Fitting a nanobody to a DUF6854 domain

How does a binder hold a surface that is part grease and part charge? On the DUF6854 domain-containing protein from Reyranella, the site combined exposed aromatic and aliphatic side chains with serines, a lysine and an arginine. A partner had to cover the oily parts without stranding the polar ones. The structures and outcomes that follow all came from computation, and none was measured in an assay.

The target sequence: MTVTVVTRWTTPDAAASTAIAKRSKALWMKNGALDVRLNQIFTGPDTGNWLFIVVFADMAAYAKSFSTVSGSPDLQALLAENAKVGAVMHERMLLVGADI

The starting nanobody: DVQLVESGGGVVQPGGSLRLSCVASGYSLSNFLVGWYRQAPGKEREKVAHILFKPAIEYADSAKGRFTISRDESKNTVYLQMNSLRPEDTAAYYCRAANLDTFAVYWGQGTLVTVSS

Co-folded model of the target and the binder:
């Protein structure tokens, strides 16, 4: 069953945040992610917020990827750049796919 | 701030067993990926095992079938049960906890395991 990580963000600079997200995608794809997407919420109470979405094959793949990426210099650089831009993470969800 | 304290290391003969404990203070480990790492003299630090929630457990090839990682949430403790110990298991063993939300990484001070005749 796939595992999907969704983080919801606001940013004062969409162009800068999109550039950072591209580099973040490359990092996660190199480290076991099946897919990475960036979506902007178009309707609802959080309209205009961004969702950064990372998909893994299963919980084991997620945990292995996380163990490698956490504490890495590449991740630390991306976190620092997000902070400098003023991007804020409001929510993080770990989703487990249901069989349908 | 999370403080990790390892214990349970010692000197054992080949074929012996040890149980390592990693106790956390400050924060619950339930939102962390927790792992055991080891470093033998002259070698790089390497993962032995990690545990996340229910069954997201991984073992290094050298540990499979001999070591078992587990947790006791009520004691905020992660264990490494090491059986059938060999001289090549001699190393300093470290607990690592990584926060799933912040990516913050914490290390314990290490506990020494010596396997010798």
């Amino acid at each position: 069953m796939t595992v999907t990580v969704v983080t919801r963000w606001t940013t004062p600079d969409a162009a800068a945040s999109t550039a950072i997200a591209k580099r973040s995608k490359a990092l996660w794809m190199k480290n076991g992610a099946l897919d990475v997407r960036l979506n902007q919420i178009f309707t609802g109470p959080d309209t205009g917020n961004w969702l950064f979405i990372v998909v893994f094959a299963d919980m084991a793949a997620y945990a292995k990827s996380f163990s490698t990426v956490s504490g890495s210099p590449d991740l630390q650089a991306l976190l620092a750049e997000n902070a400098k831009v003023g991007a804020v993470m409001h929510e993080r969800m770990l989703l487990v796919g249901a069989d349908i | 701030d999370v403080q990790l304290v390892e214990s349970g290391g010692g000197v054992v003969q080949p074929g012996g067993s040890l149980r390592l404990s990693c106790v956390a203070s400050g924060y619950s480990l339930s939102n962390f990926l927790v792992g055991w790492y080891r470093q033998a003299p002259g070698k790089e630090r390497e993962k032995v095992a990690h545990i996340l929630f229910k069954p997201a457990i991984e073992y290094a090839d050298s540990a499979k079938g001999r070591f078992t990682i587990s947790r006791d949430e009520s004691k905020n403790t992660v264990y490494l049960q090491m059986n059938s110990l060999r001289p090549e298991d001699t190393a300093a063993y470290y607990c690592r906890a990584a926060n799933l939300d912040t990516f913050a990484v914490y290390w314990g001070q290490g506990t020494l395991v010596t396997v010798s005749s």

Residues are numbered sequentially along each chain, without an antibody numbering scheme. Every swap was in the binder, and each trial was compared with the working design, the best so far.

At the start, the binder's CDR1 and CDR2 lay against a helical stretch of the target from M59 to S67, with framework K47 hydrogen bonding to that serine. CDR3 gathered around the target's F66 and reached S70 in a loop and R92 on a strand.

Grafting L33F/L52R onto the starting design was predicted to loosen its grip greatly. L33 in CDR1 had rested on the target's A63, F66 and S67, and L52 in CDR2 on M59, Y62 and A63. The variant had no reliable bound structure. Extra bulk at 33 or charge at 52 could have been responsible.

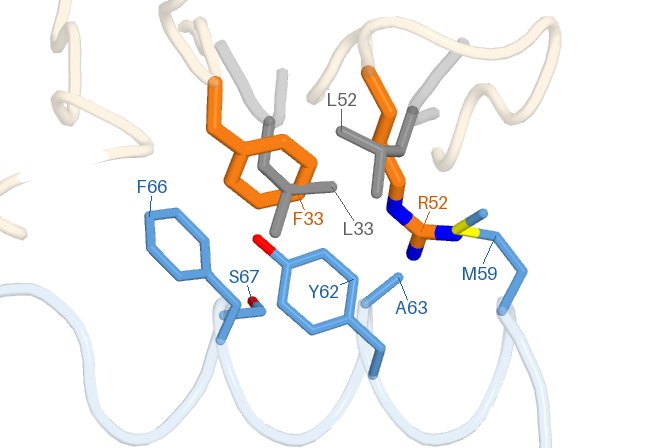
L33F/L52R by the target's M59, Y62, A63, F66 and S67, with old side chains gray, new ones orange and target residues blue. Throughout, dashed lines are the polar contacts of just the one model drawn; the description keeps to bonds found in a majority of the models.

The K54S/E58F/L100I/V105I variant was modelled as a much weaker binder. Position 54 had no steady contact either way, and both CDR3 isoleucines kept their predecessors' contacts. In CDR2, however, F58 gave up the packing and salt bridge with the target's K64, and the binder's D101 lost its salt bridge to R92. These losses may have contributed, but no swap was isolated.

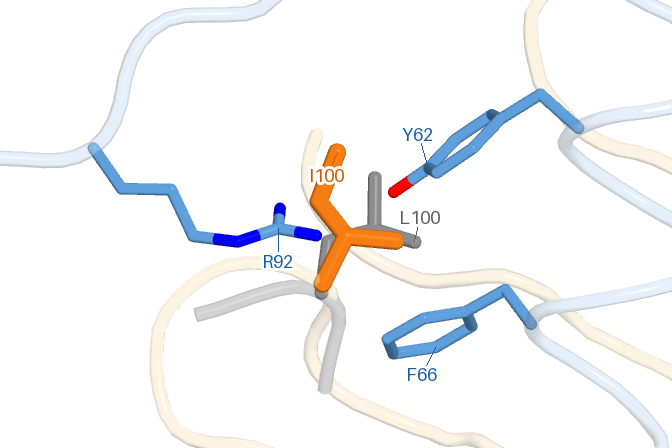
L100I beside the target's Y62, F66 and R92.

There was reason to expect that A98I would weaken binding. This CDR3 alanine had only grazed the target's F66 and S70, whereas isoleucine packed against both. But the binder's R96 lost its hydrogen bonds to S70 while gaining one to S67, and its H50 left A63. The added bulk apparently disturbed its neighbours.

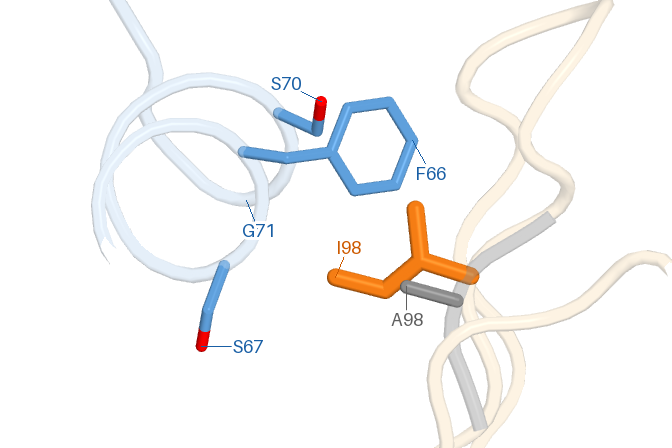
A98I near the target's F66, S67, S70 and G71.

Grafting on L33G/E58G/L100Y/V105K sharply loosened the predicted grip, and no dependable pose emerged. The glycines removed side chains that had met the target's helix, tyrosine enlarged a contact with F66, and lysine put charge where valine had lain on S70. Any of these might have mattered.

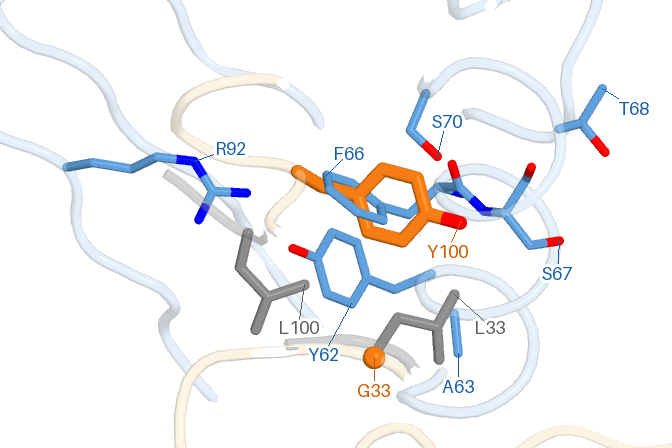
L100Y and L33G laid onto the earlier design's pose, with the target's Y62, A63, F66, S67 and R92.

The L100W/F103T variant was computed to be a far weaker binder. W100 still met the target's F66 but lost the backbone hydrogen bond to R92, and the binder's D101 salt bridge went too. F103 had spanned the target's W28, F66, S70, L75 and L79, while threonine reached only F66. CDR3 had thus lost both packing and polar anchoring.

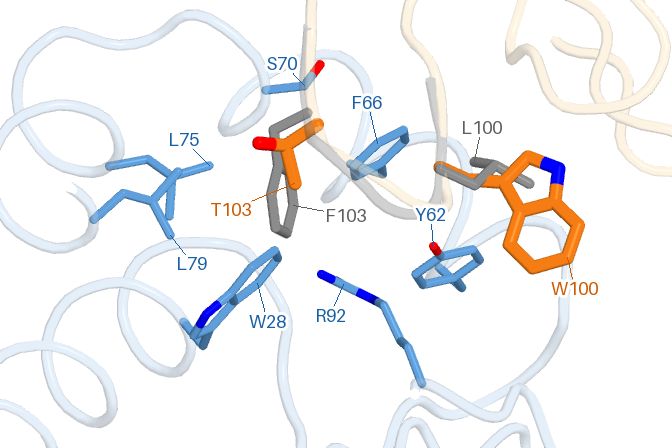
F103T and L100W among the target's W28, F66, L75, L79 and R92.

H50N/T102W was expected to make binding much weaker. H50 in CDR2 had sat against the target's A63, and T102 in CDR3 had just brushed L79. Asparagine removed a ring and tryptophan added a large one, but without a trustworthy pose their effects could not be separated.

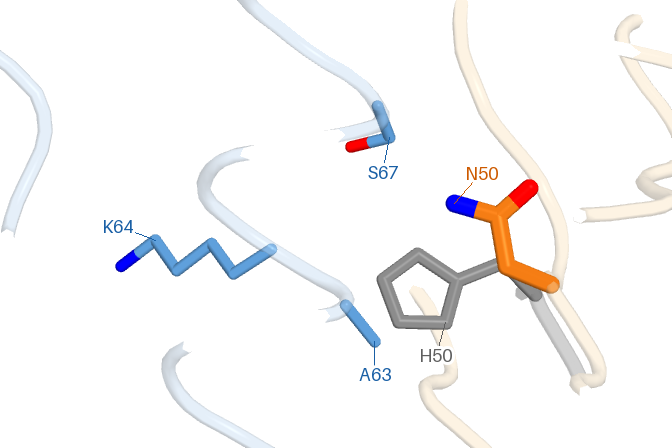
H50N beside the target's A63, K64 and S67.

Grafting on K54S/F103T was predicted to improve the grip, and this became the working design. S54, like the lysine, made no steady contact. T103 exchanged the phenylalanine's broad footprint for packing on the target's F66 and R92, and the binder's D101 salt bridge disappeared. The contacts did not explain the gain, though they suggested that neither the ring nor that bridge was essential. They also cast suspicion on L100W in the earlier pairing.

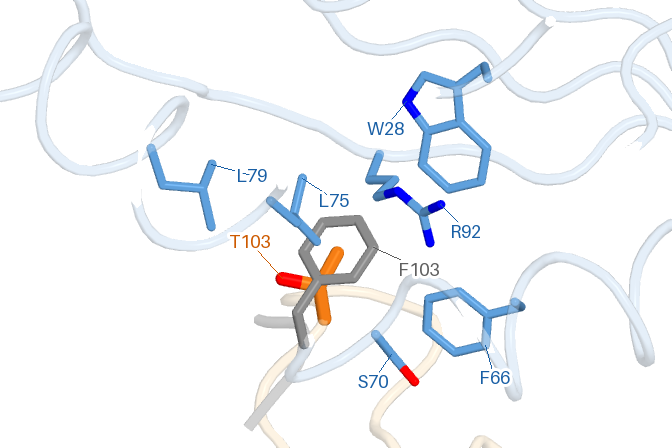
F103T with the target's W28, F66, S70, L75, L79 and R92.

The H50V/T102V variant, built from this new working design, was a much weaker binder in the model and had no convincing pose. T102 had only skimmed the target's M89, while H50 had packed on A63. Losing histidine was a plausible cause again, although position 102 had changed both times.

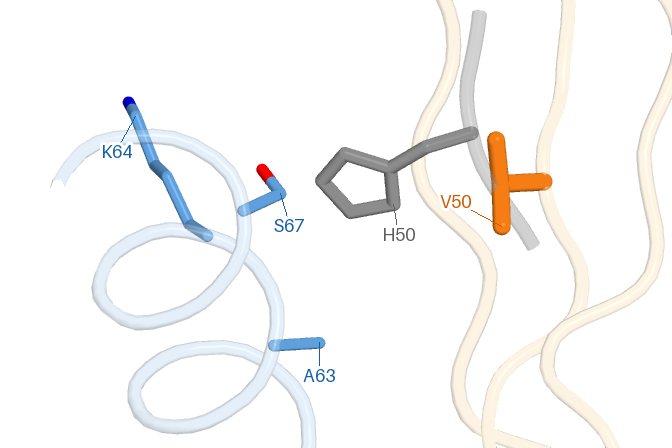
H50V near the target's A63, K64 and S67.

There was reason to expect that L33I alone would weaken binding greatly. Leucine had packed on the target's A63, F66 and S67, yet its isomer yielded no credible complex. Isoleucine branches closer to the backbone, so this spot probably demanded a particular shape as well as a nonpolar surface.

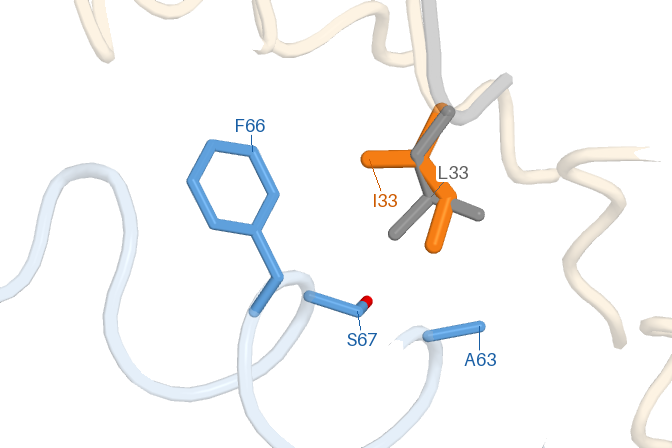
L33I against the target's A63, F66 and S67.

Grafting on L100I/V105L loosened the predicted grip. I100 preserved the packing on the target's Y62 and F66 and the backbone bond to R92. L105, though, scarcely reached S70 and G71, where valine had nestled, and the binder's T103 slipped off F66. That pointed toward V105L without proving it.

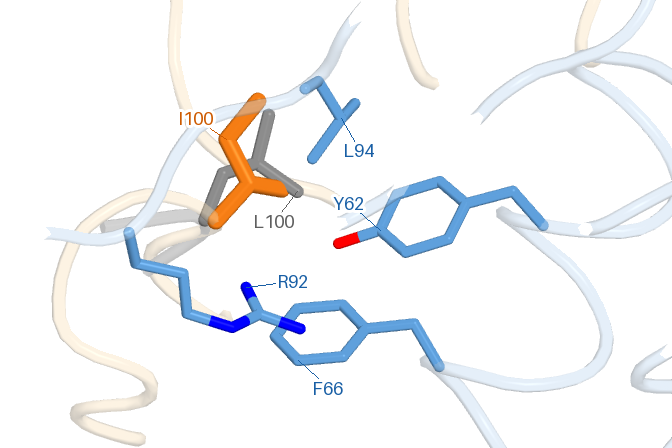
L100I with the target's Y62, F66, R92 and L94.

The L52F/A98V/T102I/T103Q variant was modelled as far weaker, with no reliable placement on the target. Every swap added bulk, including at 52, which had faced the target's M59, Y62 and A63, and at 98 and 103, which had both met F66. Crowding was one possible explanation.

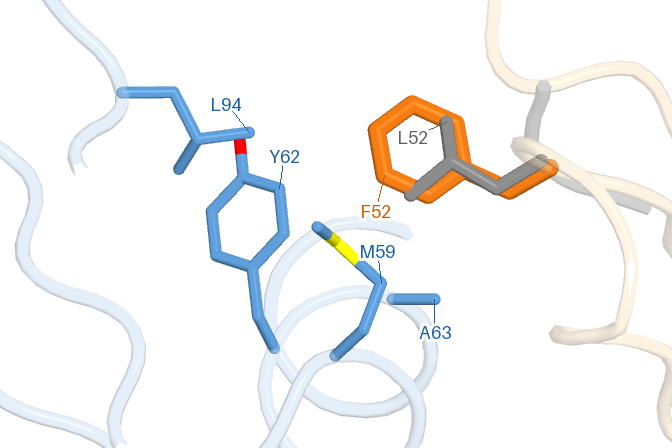
L52F beside the target's M59, Y62, A63 and L94.

F32Y/E58V/T103F/V105I was expected to make binding much weaker. Y32 in CDR1 made no steady contact, and I105 kept valine's partners. F103 regained the target's W28, L75 and L79, while V58 packed on A60 and K64 but could form no salt bridge. The binder's H50 moved from A63 to S67, and its K47 gained a hydrogen bond to T68. The new contacts may not have repaid the lost charge pair and the shifted fit.

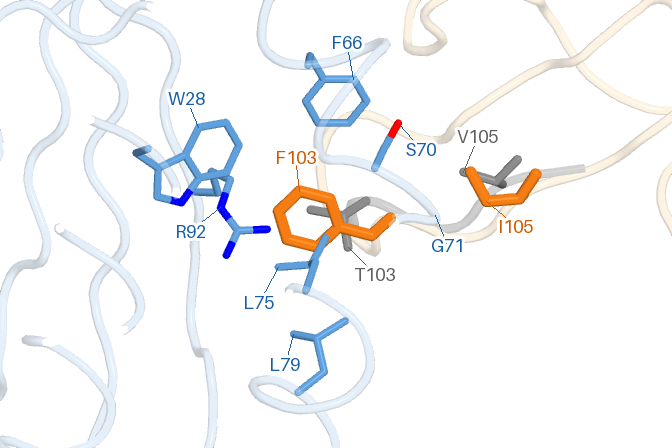
T103F and V105I with the target's W28, F66, S70, G71, L75, L79 and R92.

Grafting on T103G was predicted to loosen the grip severely. Glycine made a backbone hydrogen bond with the target's G71 but gave up the packing on F66 and R92, and the binder's H50 left A63. Position 103 evidently needed a side chain, perhaps to steady the loop as well as to cover F66.

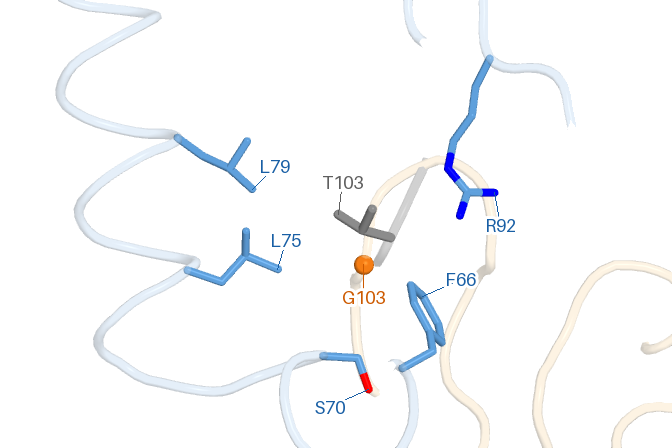
T103G near the target's F66, S70, L75, L79 and R92.

The A56L/A98E/L100T/T102D variant was computed to bind far more weakly and found no dependable pose. It enlarged the CDR2 alanine that had touched the target's M59, shortened the leucine on Y62 and F66, and put acids into CDR3. Burying charge beside F66 could have been costly, but the causes were entangled.

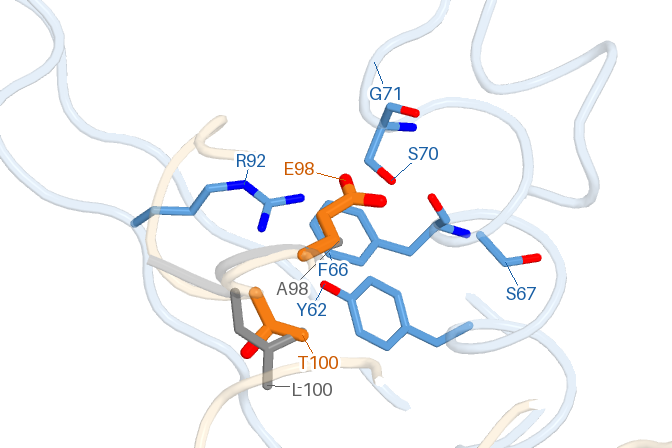
L100T and A98E laid onto the earlier design's pose, with the target's Y62, F66, S70 and R92.

There was reason to expect that E58D/N99S/L100I/T103L would strengthen binding, and all these swaps were carried forward. D58 kept the salt bridge to the target's K64, and position 99 still only grazed F66. I100 added L94 to its contacts while retaining the backbone bond to R92, and L103 added L79 and M89. Wider aliphatic coverage of this oily patch was a likely reason, though no single swap could take the credit.

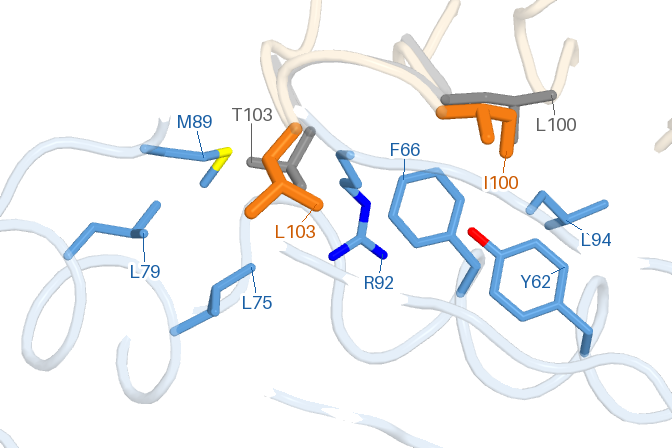
T103L and L100I among the target's Y62, F66, L79, M89, R92 and L94.

Grafting on P55T improved the predicted grip, and it joined the working design. The CDR2 proline had made no steady contact, and threonine merely brushed the target's M59. So faint a touch hardly explained the gain; releasing proline's backbone constraint may have let the loop settle better.

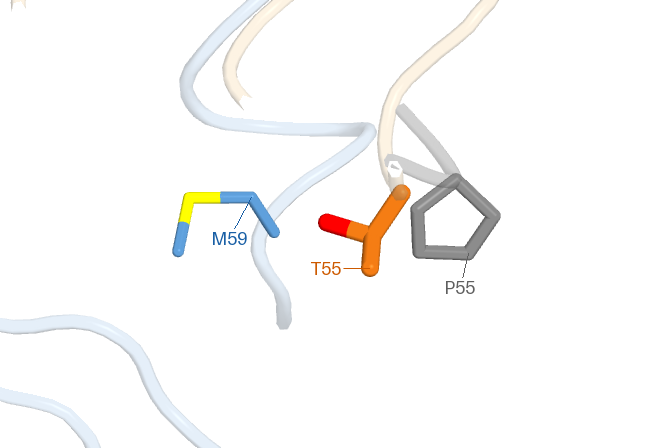
P55T beside the target's M59.

The L52E variant was modelled as a much weaker binder, without a credible pose. Leucine had covered the target's M59, Y62 and A63. A carboxylate there would presumably shed water without finding a compensating partner.

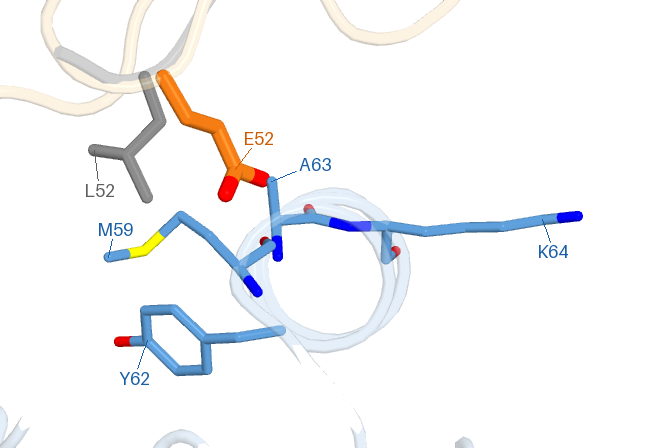
L52E laid onto the earlier design's pose, with the target's M59, Y62, A63 and K64.

L33I/F53L/T55S/S99D was expected to make binding far weaker, and it too gave no reliable complex. F53 in CDR2 had packed on the target's M59, while the binder's T55 and S99 had made only glancing contacts. L33I had already been damaging alone, so little could be concluded about its companions.

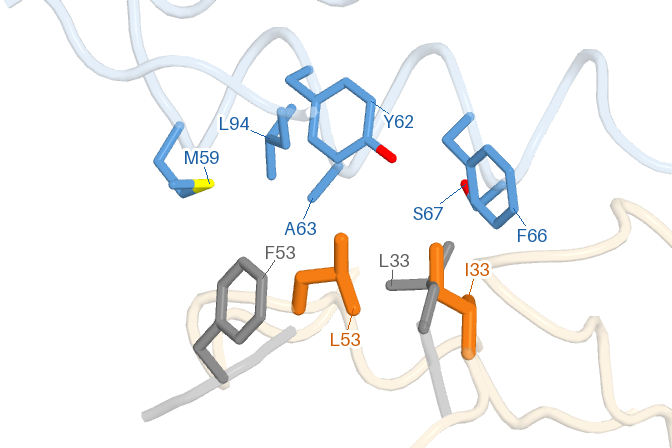
L33I and F53L with the target's M59, Y62, A63, F66, S67 and L94.

The best design overall was the one completed by P55T. It differed from the start by K54S/P55T/E58D/N99S/L100I/F103L, had a confidently modelled interface, and was predicted to bind far more strongly.

Its sequence: DVQLVESGGGVVQPGGSLRLSCVASGYSLSNFLVGWYRQAPGKEREKVAHILFSTAIDYADSAKGRFTISRDESKNTVYLQMNSLRPEDTAAYYCRAASIDTLAVYWGQGTLVTVSS

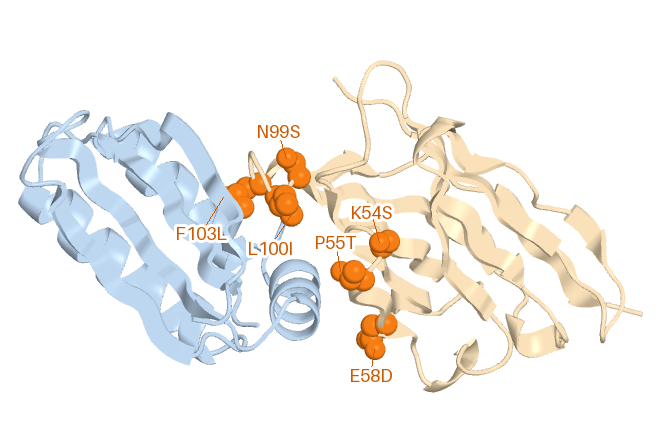
The final complex, with the target pale blue, the binder pale orange and side chains that differ from the start as orange spheres.

What, then, did this target want? The predictions favored well-fitted nonpolar side chains around its F66, supplied by the binder's L33, a small A98, I100 and L103. The target's M59, Y62 and A63 were best covered by the binder's L52, flanked by H50, F53 and A56, with threonine preferred to proline at 55.

Polar anchors accompanied that core: the binder's K47 to the target's S67, R96 to S70, and the backbone at 100 to R92. The binder's V105 also lay on S70. Every improved design kept an acid at 58, although its salt bridge to the target's K64 was not among the final model's contacts.

The clearest things to avoid were isoleucine at 33, a negative charge at 52, added bulk at 98 and glycine at 103. Replacing H50 or V105, or putting an aromatic ring at 100, also fared poorly, though only in combination with other swaps. Throughout, the predictions favored a close fit over simply touching more of the target.